Nanobody variants against a bacterial DNA-directed DNA polymerase

Target sequence: MDPSDPEQNVSTAPHRKIIHIDMDAFYASVEQRDNSDLCGKPVAVGGSAERGVVAAASYEARKFAVRSAMPSVTAKRQCPELIFVKPRFEVYKAISRQIRDIFAEHTPIIEPLSLDEAYLDVTENLQDIPLARDIALRIREKIKAETGLNASARARPGPR

Starting nanobody, numbered sequentially along the chain: QVQLQESGGGLVQAGESLRLSCAASGGDFIFLAMGWFRQAPGKEREFVASIHIILDATYAMDFVKGRFTISRDNSKNTLYLQMNSLKPEDTAVYYCAASVEDSLRLPSERFAYWGQGTQVTVSS

Computed backbone of the complex, before any changes:
Amino acid sequence: MDPSDPEQNVSTAPHRKIIHIDMDAFYASVEQRDNSDLCGKPVAVGGSAERGVVAAASYEARKFAVRSAMPSVTAKRQCPELIFVKPRFEVYKAISRQIRDIFAEHTPIIEPLSLDEAYLDVTENLQDIPLARDIALRIREKIKAETGLNASARARPGPR
Amino acid sequence: QVQLQESGGGLVQAGESLRLSCAASGGDFIFLAMGWFRQAPGKEREFVASIHIILDATYAMDFVKGRFTISRDNSKNTLYLQMNSLKPEDTAVYYCAASVEDSLRLPSERFAYWGQGTQVTVSS
């Protein structure tokens, strides 16, 4: 069983309305938000020393195949202009709380996967919004308004 | 250099309990996820349960839900697996694993650090 694929957990229960939410390149986008000199540049969040690893890569860095868990020396070789920034986990944790508070406006049933990724069961939502895609849109818009960051949100009918 | 060392395995009878421990030492890496995997003879390694180091959220596979509980000691980089109501099908080598990646649900190839395993044998 692959724990990273929730669609393999088929249920015989009545169909539920599930929203999958994740932030776009989360740690790196936070650093680019907070330092405009990093906007548009290949950024890796992580340690830059010989024993460091990449925790997250900006979209610009991903074009050079820089990915999470990659040794930092490997990432620098693949992308010589790569800019390393140290992670600010207290900031990421605070934003993670902020977006979970946004989720909680719609449902008490929140299954987090990471600081920035979660499944929301909105089968019976708290805002009386009939379509899950409309809930997903509202959540994305509020995340952008409150944090300045982009999220992907996808409504999925059926069992978890 | 990061090292993970499991302990607490052994031979028990069906219905009994064991608590596995995994001590993490060395290295400057910040793990964001830790978990337990197991491998029975002739089978592929399978995921059992994981815990997110910052969220303290946990995830466990259905085949162990209600019987196994993953936890950790916040003051000591030590991971635990409490295994209750053990069955002969739980017989396996149990591995502790850690990842720098921010996810509760990672396949085994995304865990960069592994212990050497501890044998759990459940007789009927």
């Amino acid at each position: 069983m692959d724990p990273s694929d929730p669609e393999q957990n088929v249920s015989t229960a009545p169909h539920r309305k599930i929203i999958h939410i994740d932030m776009d390149a989360f740690y790196a986008s936070v650093e680019q938000r907070d330092n405009s000199d990093l906007c548009g540049k290949p950024v890796a969040v992580g340690g830059s020393a010989e024993r460091g690893v990449v925790a997250a890569a900006s979209y610009e860095a991903r074009k050079f195949a820089v990915r999470s868990a990659m040794p930092s020396v490997t990432a620098k070789r693949q992308c010589p202009e790569l800019i390393f920034v140290k992670p600010r986990f207290e900031v990421y944790k605070a934003i993670s709380r902020q977006i979970r508070d946004i989720f909680a406006e719609h449902t008490p049933i929140i299954e987090p996967l990471s600081l920035d990724e979660a499944y929301l069961d909105v089968t019976e939502n708290l805002q009386d919004i009939p379509l899950a895609r409309d809930i997903a849109l509202r959540i994305r818009e509020k995340i952008k308004a409150e944090t300045g960051l982009n999220a992907s949100a996808r409504a999925r009918p059926g069992p978890r | 250099q990061v090292q993970l060392q499991e302990s607490g395995g052994g031979l028990v009878q069906a219905g009994e309990s064991l608590r596995l421990s995994c001590a993490a030492s060395g290295g400057d890496f910040i793990f964001l996820a830790m978990g337990w995997f197991r491998q029975a003879p002739g089978k592929e390694r399978e995921f059992v349960a994981s815990i997110h180091i910052i969220l303290d959220a946990t995830y466990a596979m259905d085949f162990v839900k209600g019987r196994f509980t993953i936890s950790r000691d916040n003051s000591k980089n030590t991971l635990y697996l409490q295994m209750n109501s053990l069955k002969p099908e739980d017989t396996a080598v149990y591995y502790c694993a850690a990842s720098v990646e921010d996810s509760l649900r990672l396949p085994s190839e995304r865990f960069a650090y592994w212990g050497q395993g501890t044998q759990v044998t459940v007789s009927s």

All structures and effects on binding here are computational predictions, not measurements.

1. The starting nanobody is the first reference. This mutant combines L32K in CDR1 with P107I in CDR3. L32 lies against target Y27 and F89, while P107 has no lasting contact. Introduced into this binder, the pair is a large predicted setback for binding. No reliable bound structure emerges, perhaps because a charged lysine suits the aromatic patch poorly, though losing the proline could also alter CDR3.

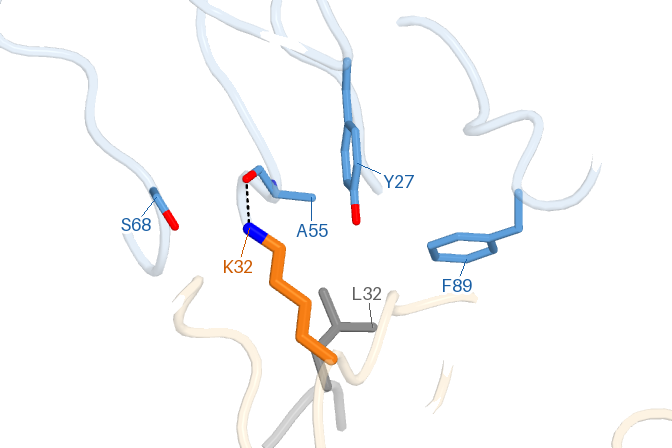
L32K near target Y27, A55, S68 and F89, with the old side chain gray, the new one orange and target residues blue. Only one of the repeated predictions is pictured each time, with dashes for its possible hydrogen bonds; the text goes by what most predictions agree on, which may be fewer bonds.

2. I30L alters a CDR1 contact with target F89, and A57G a CDR2 residue that grazes target P112. For this mutant, the predicted affinity declines. L30 only brushes target F89 and G57 makes no stable contact, so a looser hydrophobic fit is a plausible cause.

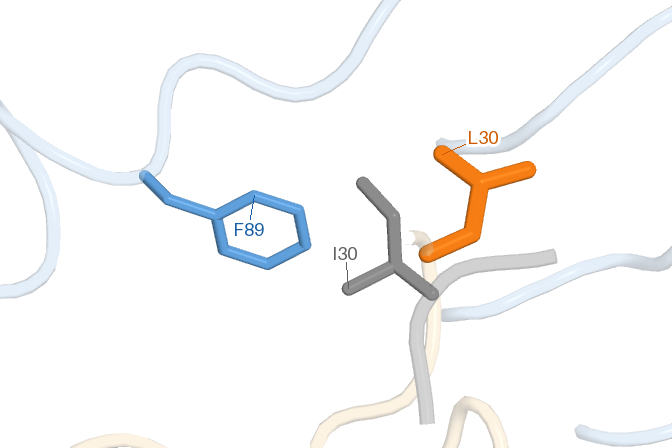
I30L beside target F89.

3. The replacements are F29V, I30Y, H52S and I54W. F29 skims target R51, I30 meets target F89, H52 meets target L115, and I54 touches target F89, K93 and L115. The mutant is predicted to be better able to bind and becomes the reference. V29 reaches target V53, Y30 spreads over target G46, P87 and F89, and W54 covers target F89 and L115. Binder L55 gains target P112, while S52 makes only light contact and binder D102 loses its hydrogen bond to target Y27. Broader aromatic coverage around target F89 may outweigh the losses, but no replacement is isolated.

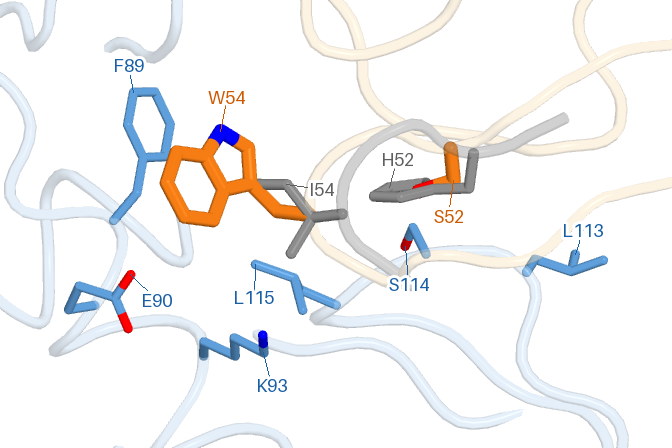
I54W and H52S with target F89, K93, L113, S114 and L115.

4. Y30F, S52Y and L55M are combined. Y30 covers target G46, P87 and F89, S52 grazes target L113 and S114, and L55 rests on target P112, S114 and L115. With these replacements, the modelled binder holds the target far less firmly. F30 and M55 keep the old partners, binder D56 gains a salt bridge to target K93, and Y52 has no stable contact. The contacts do not explain so large a drop.

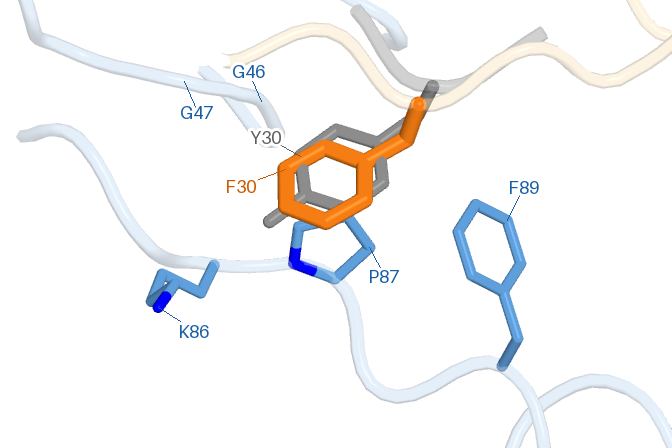
Y30F with target G46, P87 and F89.

5. The change is L104Y, R105Y and R110N, all in CDR3. L104 hydrogen-bonds backbone to backbone with target L113, R105 forms a salt bridge with target E111, and R110 has no regular partner. The expected effect on the binder's hold is a severe loosening. No dependable complex is found. Tyrosine cannot supply the charge that pairs with target E111, which may contribute.

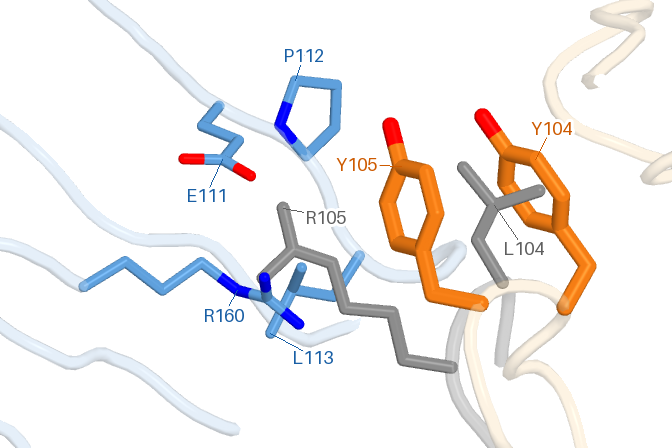
L104Y and R105Y near target E111, P112 and L113.

6. D28N, V29G and V100E alter residues that touch target R51, target V53, and target V53 and A69, respectively. Together they are a major predicted setback for binding. The binder docks differently, with E100 forming a salt bridge to target R67 and residues 28 and 29 losing contact. Removing both valines from target V53 probably costs more than the new charge pair returns.

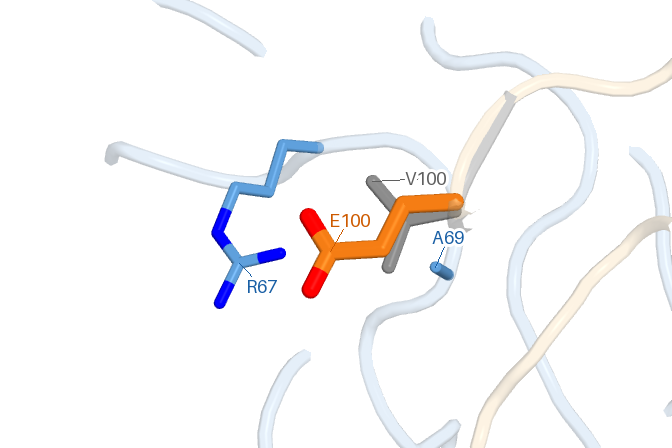
V100E with target R67 and A69, the old binder laid onto the new pose.

7. This mutant carries L55R, D102F and Y113L. L55 rests on target P112, S114 and L115, and binder Y113 brushes target V53. D102 touches target S114 and hydrogen-bonds to the target L115 backbone, close to the like charge of target D116. The computed affinity falls steeply, and the binder has no credible placement. Phenylalanine cannot make that side-chain hydrogen bond, and arginine brings charge to a largely nonpolar contact, so either could be responsible.

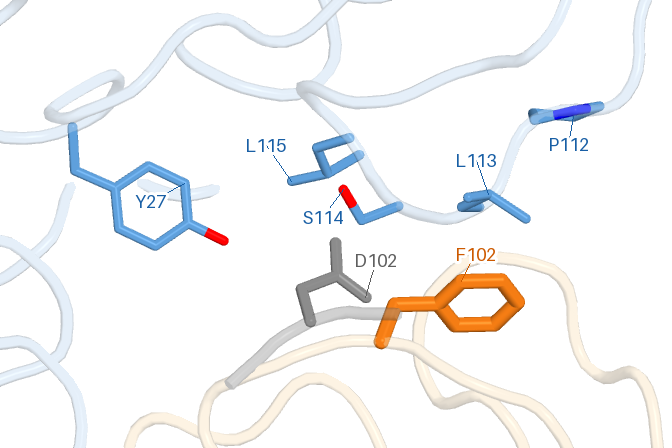
D102F near target Y27, S114 and L115.

8. The replacements are L32E, L104I and Y113G. L32 contacts target Y27 and F89, L104 pairs with the target L113 backbone, and binder Y113 grazes target V53. They are predicted to leave the binder much less able to bind. E32 adds a hydrogen bond to target Y27 and I104 keeps the backbone pairing, but G113 loses contact and binder Y30 leaves target G46. Partly burying a carboxylate between aromatic rings may be costly despite the new bond.

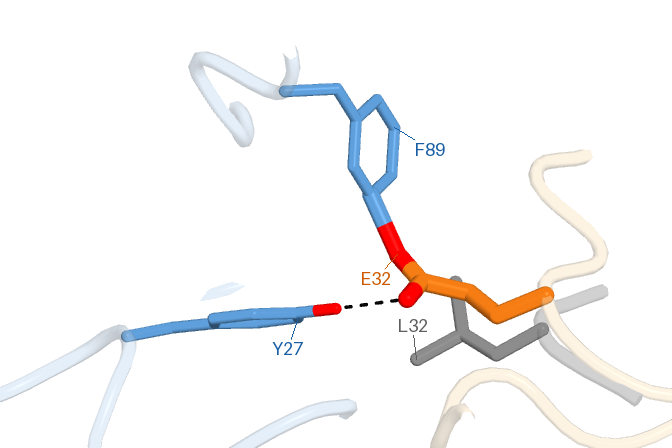
L32E with target Y27 and F89.

9. Y30E, V100S and R110Y come together. Y30 covers target G46, P87 and F89, V100 meets target V53 and A69, and R110 has no settled contact. With them, the binder is expected to grip the target far more weakly. No trustworthy pose results, probably because polar side chains now face both nonpolar patches.

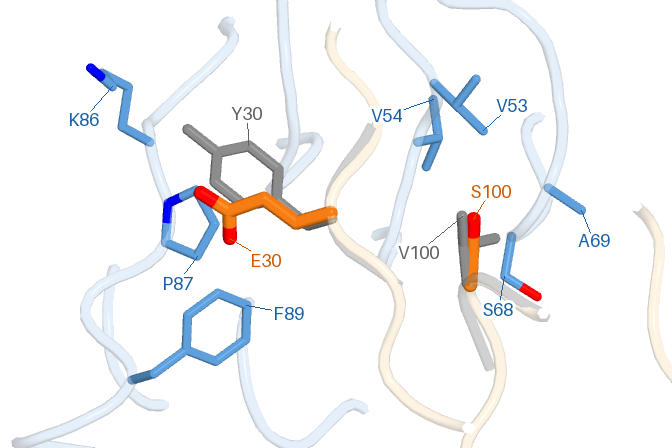
Y30E and V100S near target V53, A69, P87 and F89, the mutant laid onto the reference pose.

10. The change is V29I, at the contact with target V53, plus L104F, at the backbone pairing with target L113. The predicted hold is looser. I29 keeps its partner and binder D28 gains contacts, but F104 loses the backbone hydrogen bond and binder R105 no longer lies against target L113. The ring may push CDR3 away from this target strand.

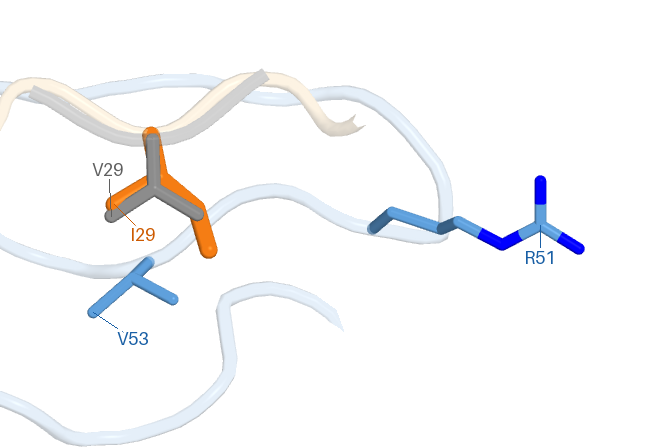
V29I with target R51 and V53.

11. D56E in CDR2 and F111Y in CDR3 alter residues with no consistent target contact. Introduced into this binder, they are a predicted improvement for binding, and the mutant becomes the reference. E56 forms a salt bridge with target K93, while Y111 stays off the interface. The longer acid probably reaches the lysine more easily, although an indirect effect of Y111 cannot be excluded.

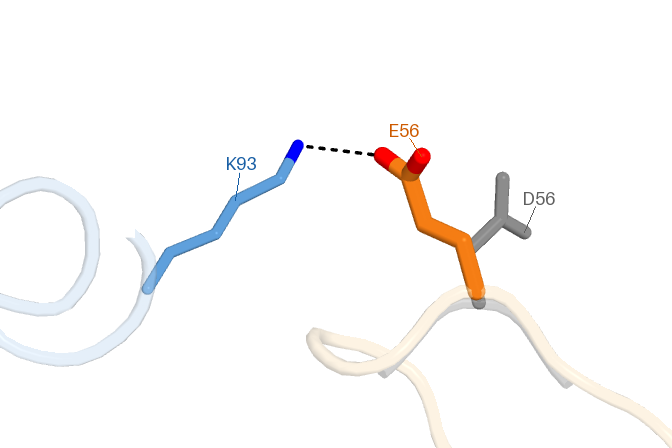
D56E beside target K93.

12. The mutant has D28S, Y30V and R105S. D28 skims the target loop around R51, Y30 covers target G46, P87 and F89, and R105 pairs with target E111. Its predicted affinity declines sharply. The pose shifts, S28 and V30 make no lasting contact, and the salt bridges to target E111 and K93 both disappear. The shorter side chains seem unable to anchor the loops.

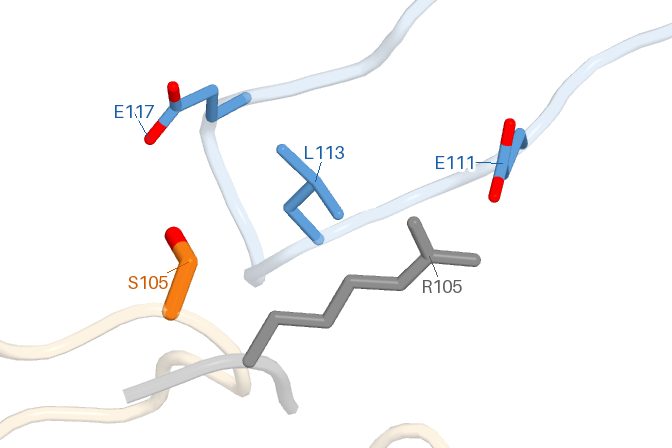
R105S with target E111, L113 and E117.

13. V29L, S52A and D102E are combined. V29 now only brushes target R51 and V53, S52 grazes target L113 and S114, and D102 bonds to the target L115 backbone. The mutant is predicted to be less able to bind. E102 keeps that bond and avoids target D116, but L29 loses contact and binder L55 moves from target L115 to L113. These small shifts offer no clear single cause.

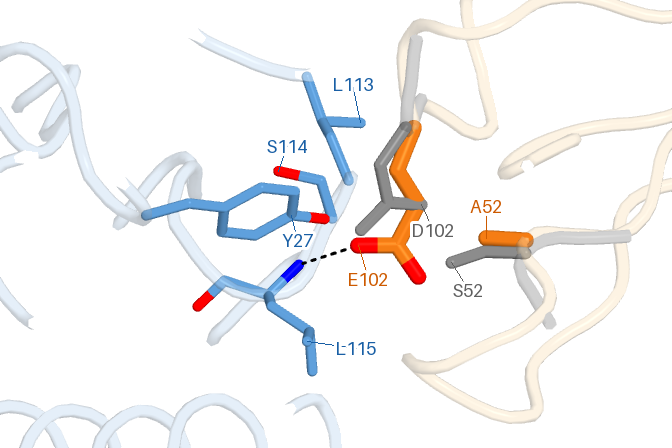
D102E and S52A with target L113, S114 and L115.

14. The replacements are Y30W, L32Y and S52E. Y30 and L32 share target F89, L32 also meets target Y27, and S52 lightly touches target L113 and S114. With them, the modelled binder holds on much less firmly. Yet W30 adds target K86, Y32 adds target A55, and binder D102 regains its bond to target Y27. The contacts do not account for the loss, though crowding or the charge on E52 might.

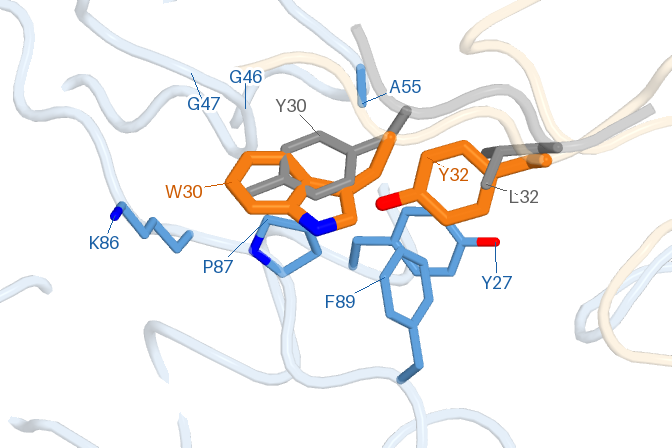
Y30W and L32Y with target Y27, A55, K86, P87 and F89.

15. The change is D28R, L32F, S52I and L55F. D28 skims the target R51 loop, L32 meets target Y27 and F89, and S52 and L55 adjoin the target stretch around S114. The expected hold is far looser, with no convincing complex. Every new side chain is larger, and R28 would share the charge of target R51, so crowding and repulsion are both possible.

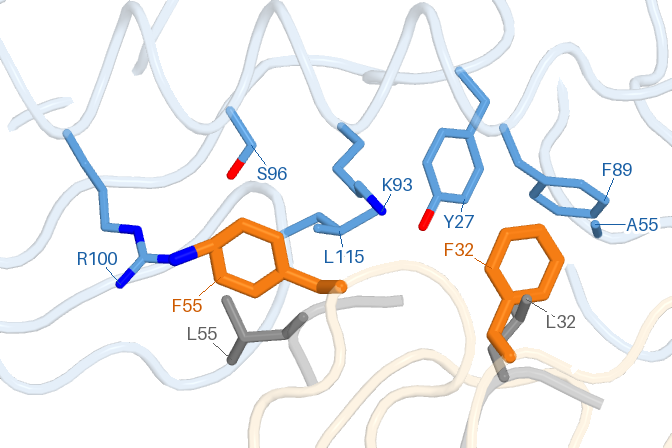
L55F and L32F near target Y27, F89, K93 and L115.

16. F31L and M34L alter CDR1 residues without stable target contacts, and S103N a CDR3 residue that grazes target L113 and S114. The set is a predicted improvement for binding and gives the new reference. N103 hydrogen-bonds to target E117, binder V29 settles against target V53, and binder D102 is no longer close to target D116. The amide is a suitable donor for the carboxylate, but the leucines, still off the interface, may help by shaping CDR1.

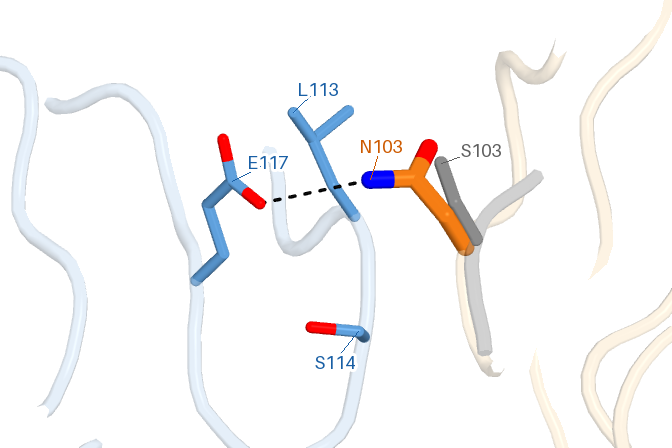
S103N with target L113, S114 and E117.

17. Y30L alters the contact with target G46, P87 and F89, and D102Y the hydrogen bond to the target L115 backbone. For this mutant, the computed affinity drops heavily. No reliable pose is obtained, as with D102F in mutant 7. A ring may not fit at binder position 102, though losing Y30 could matter too.

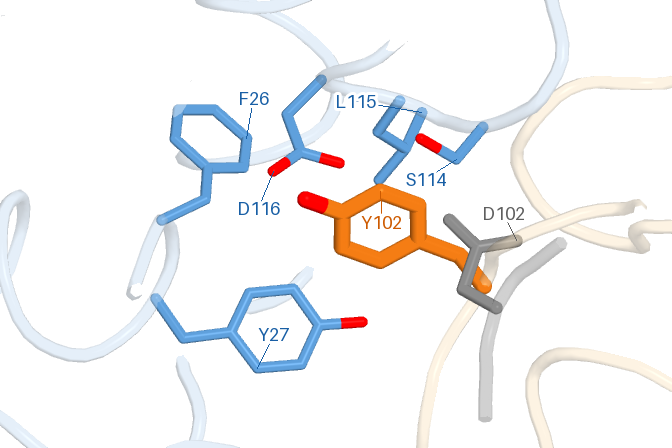
D102Y near target Y27, S114, L115 and D116.

18. This mutant carries L55I, D102Y and N103K. L55 rests on target P112, S114 and L115, D102 bonds to the target L115 backbone, and N103 bonds to target E117. It is predicted to be far less able to bind, and cannot be placed with confidence. Although lysine could in principle pair with target E117, the result again suggests that an aromatic residue at binder position 102 is poorly tolerated.

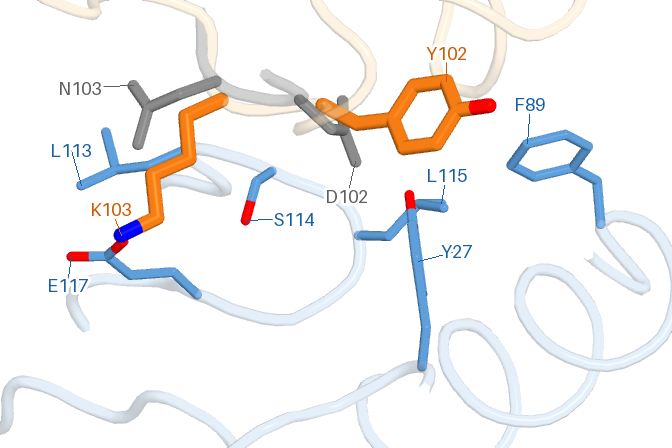
D102Y and N103K near target S114, L115 and E117.

Mutant 16 is the best overall, with a confidently modelled interface and much stronger predicted binding than the start. It carries F29V, I30Y, F31L, M34L, H52S, I54W, D56E, S103N and F111Y.

Final sequence: QVQLQESGGGLVQAGESLRLSCAASGGDVYLLALGWFRQAPGKEREFVASISIWLEATYAMDFVKGRFTISRDNSKNTLYLQMNSLKPEDTAVYYCAASVEDNLRLPSERYAYWGQGTQVTVSS

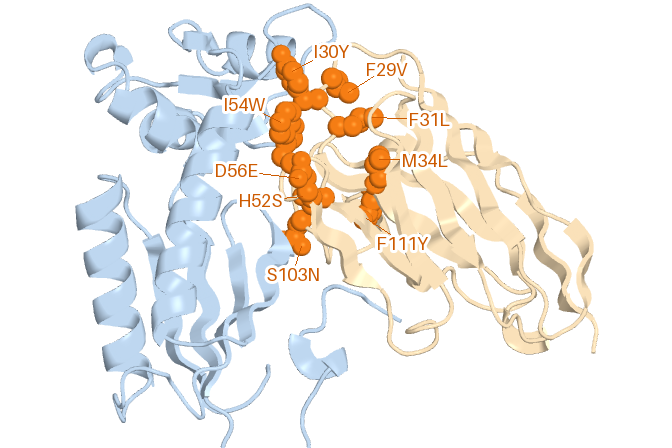
The final complex, with the target pale blue, the binder pale orange and side chains that differ from the start as orange spheres.

Because the replacements all come in groups, preferences at single positions are inferences. The predictions favor a hydrophobic cluster of binder Y30, L32 and W54 around target F89, with L55 against target P112, S114 and L115, and valines at binder positions 29 and 100 against target V53. Binder position 52 does best with a small serine.

Along target E111 to E117, the predictions favor aspartate at binder 102 for the target L115 backbone, asparagine at 103 for target E117, leucine at 104 for backbone pairing with target L113, and arginine at 105 for target E111. Glutamate at binder 56 adds a salt bridge to target K93. They disfavor charges at binder 30, 32, 55 and 100, rings at 102 and 104, and extra bulk at 32 or 52, even when the mutant gains contacts.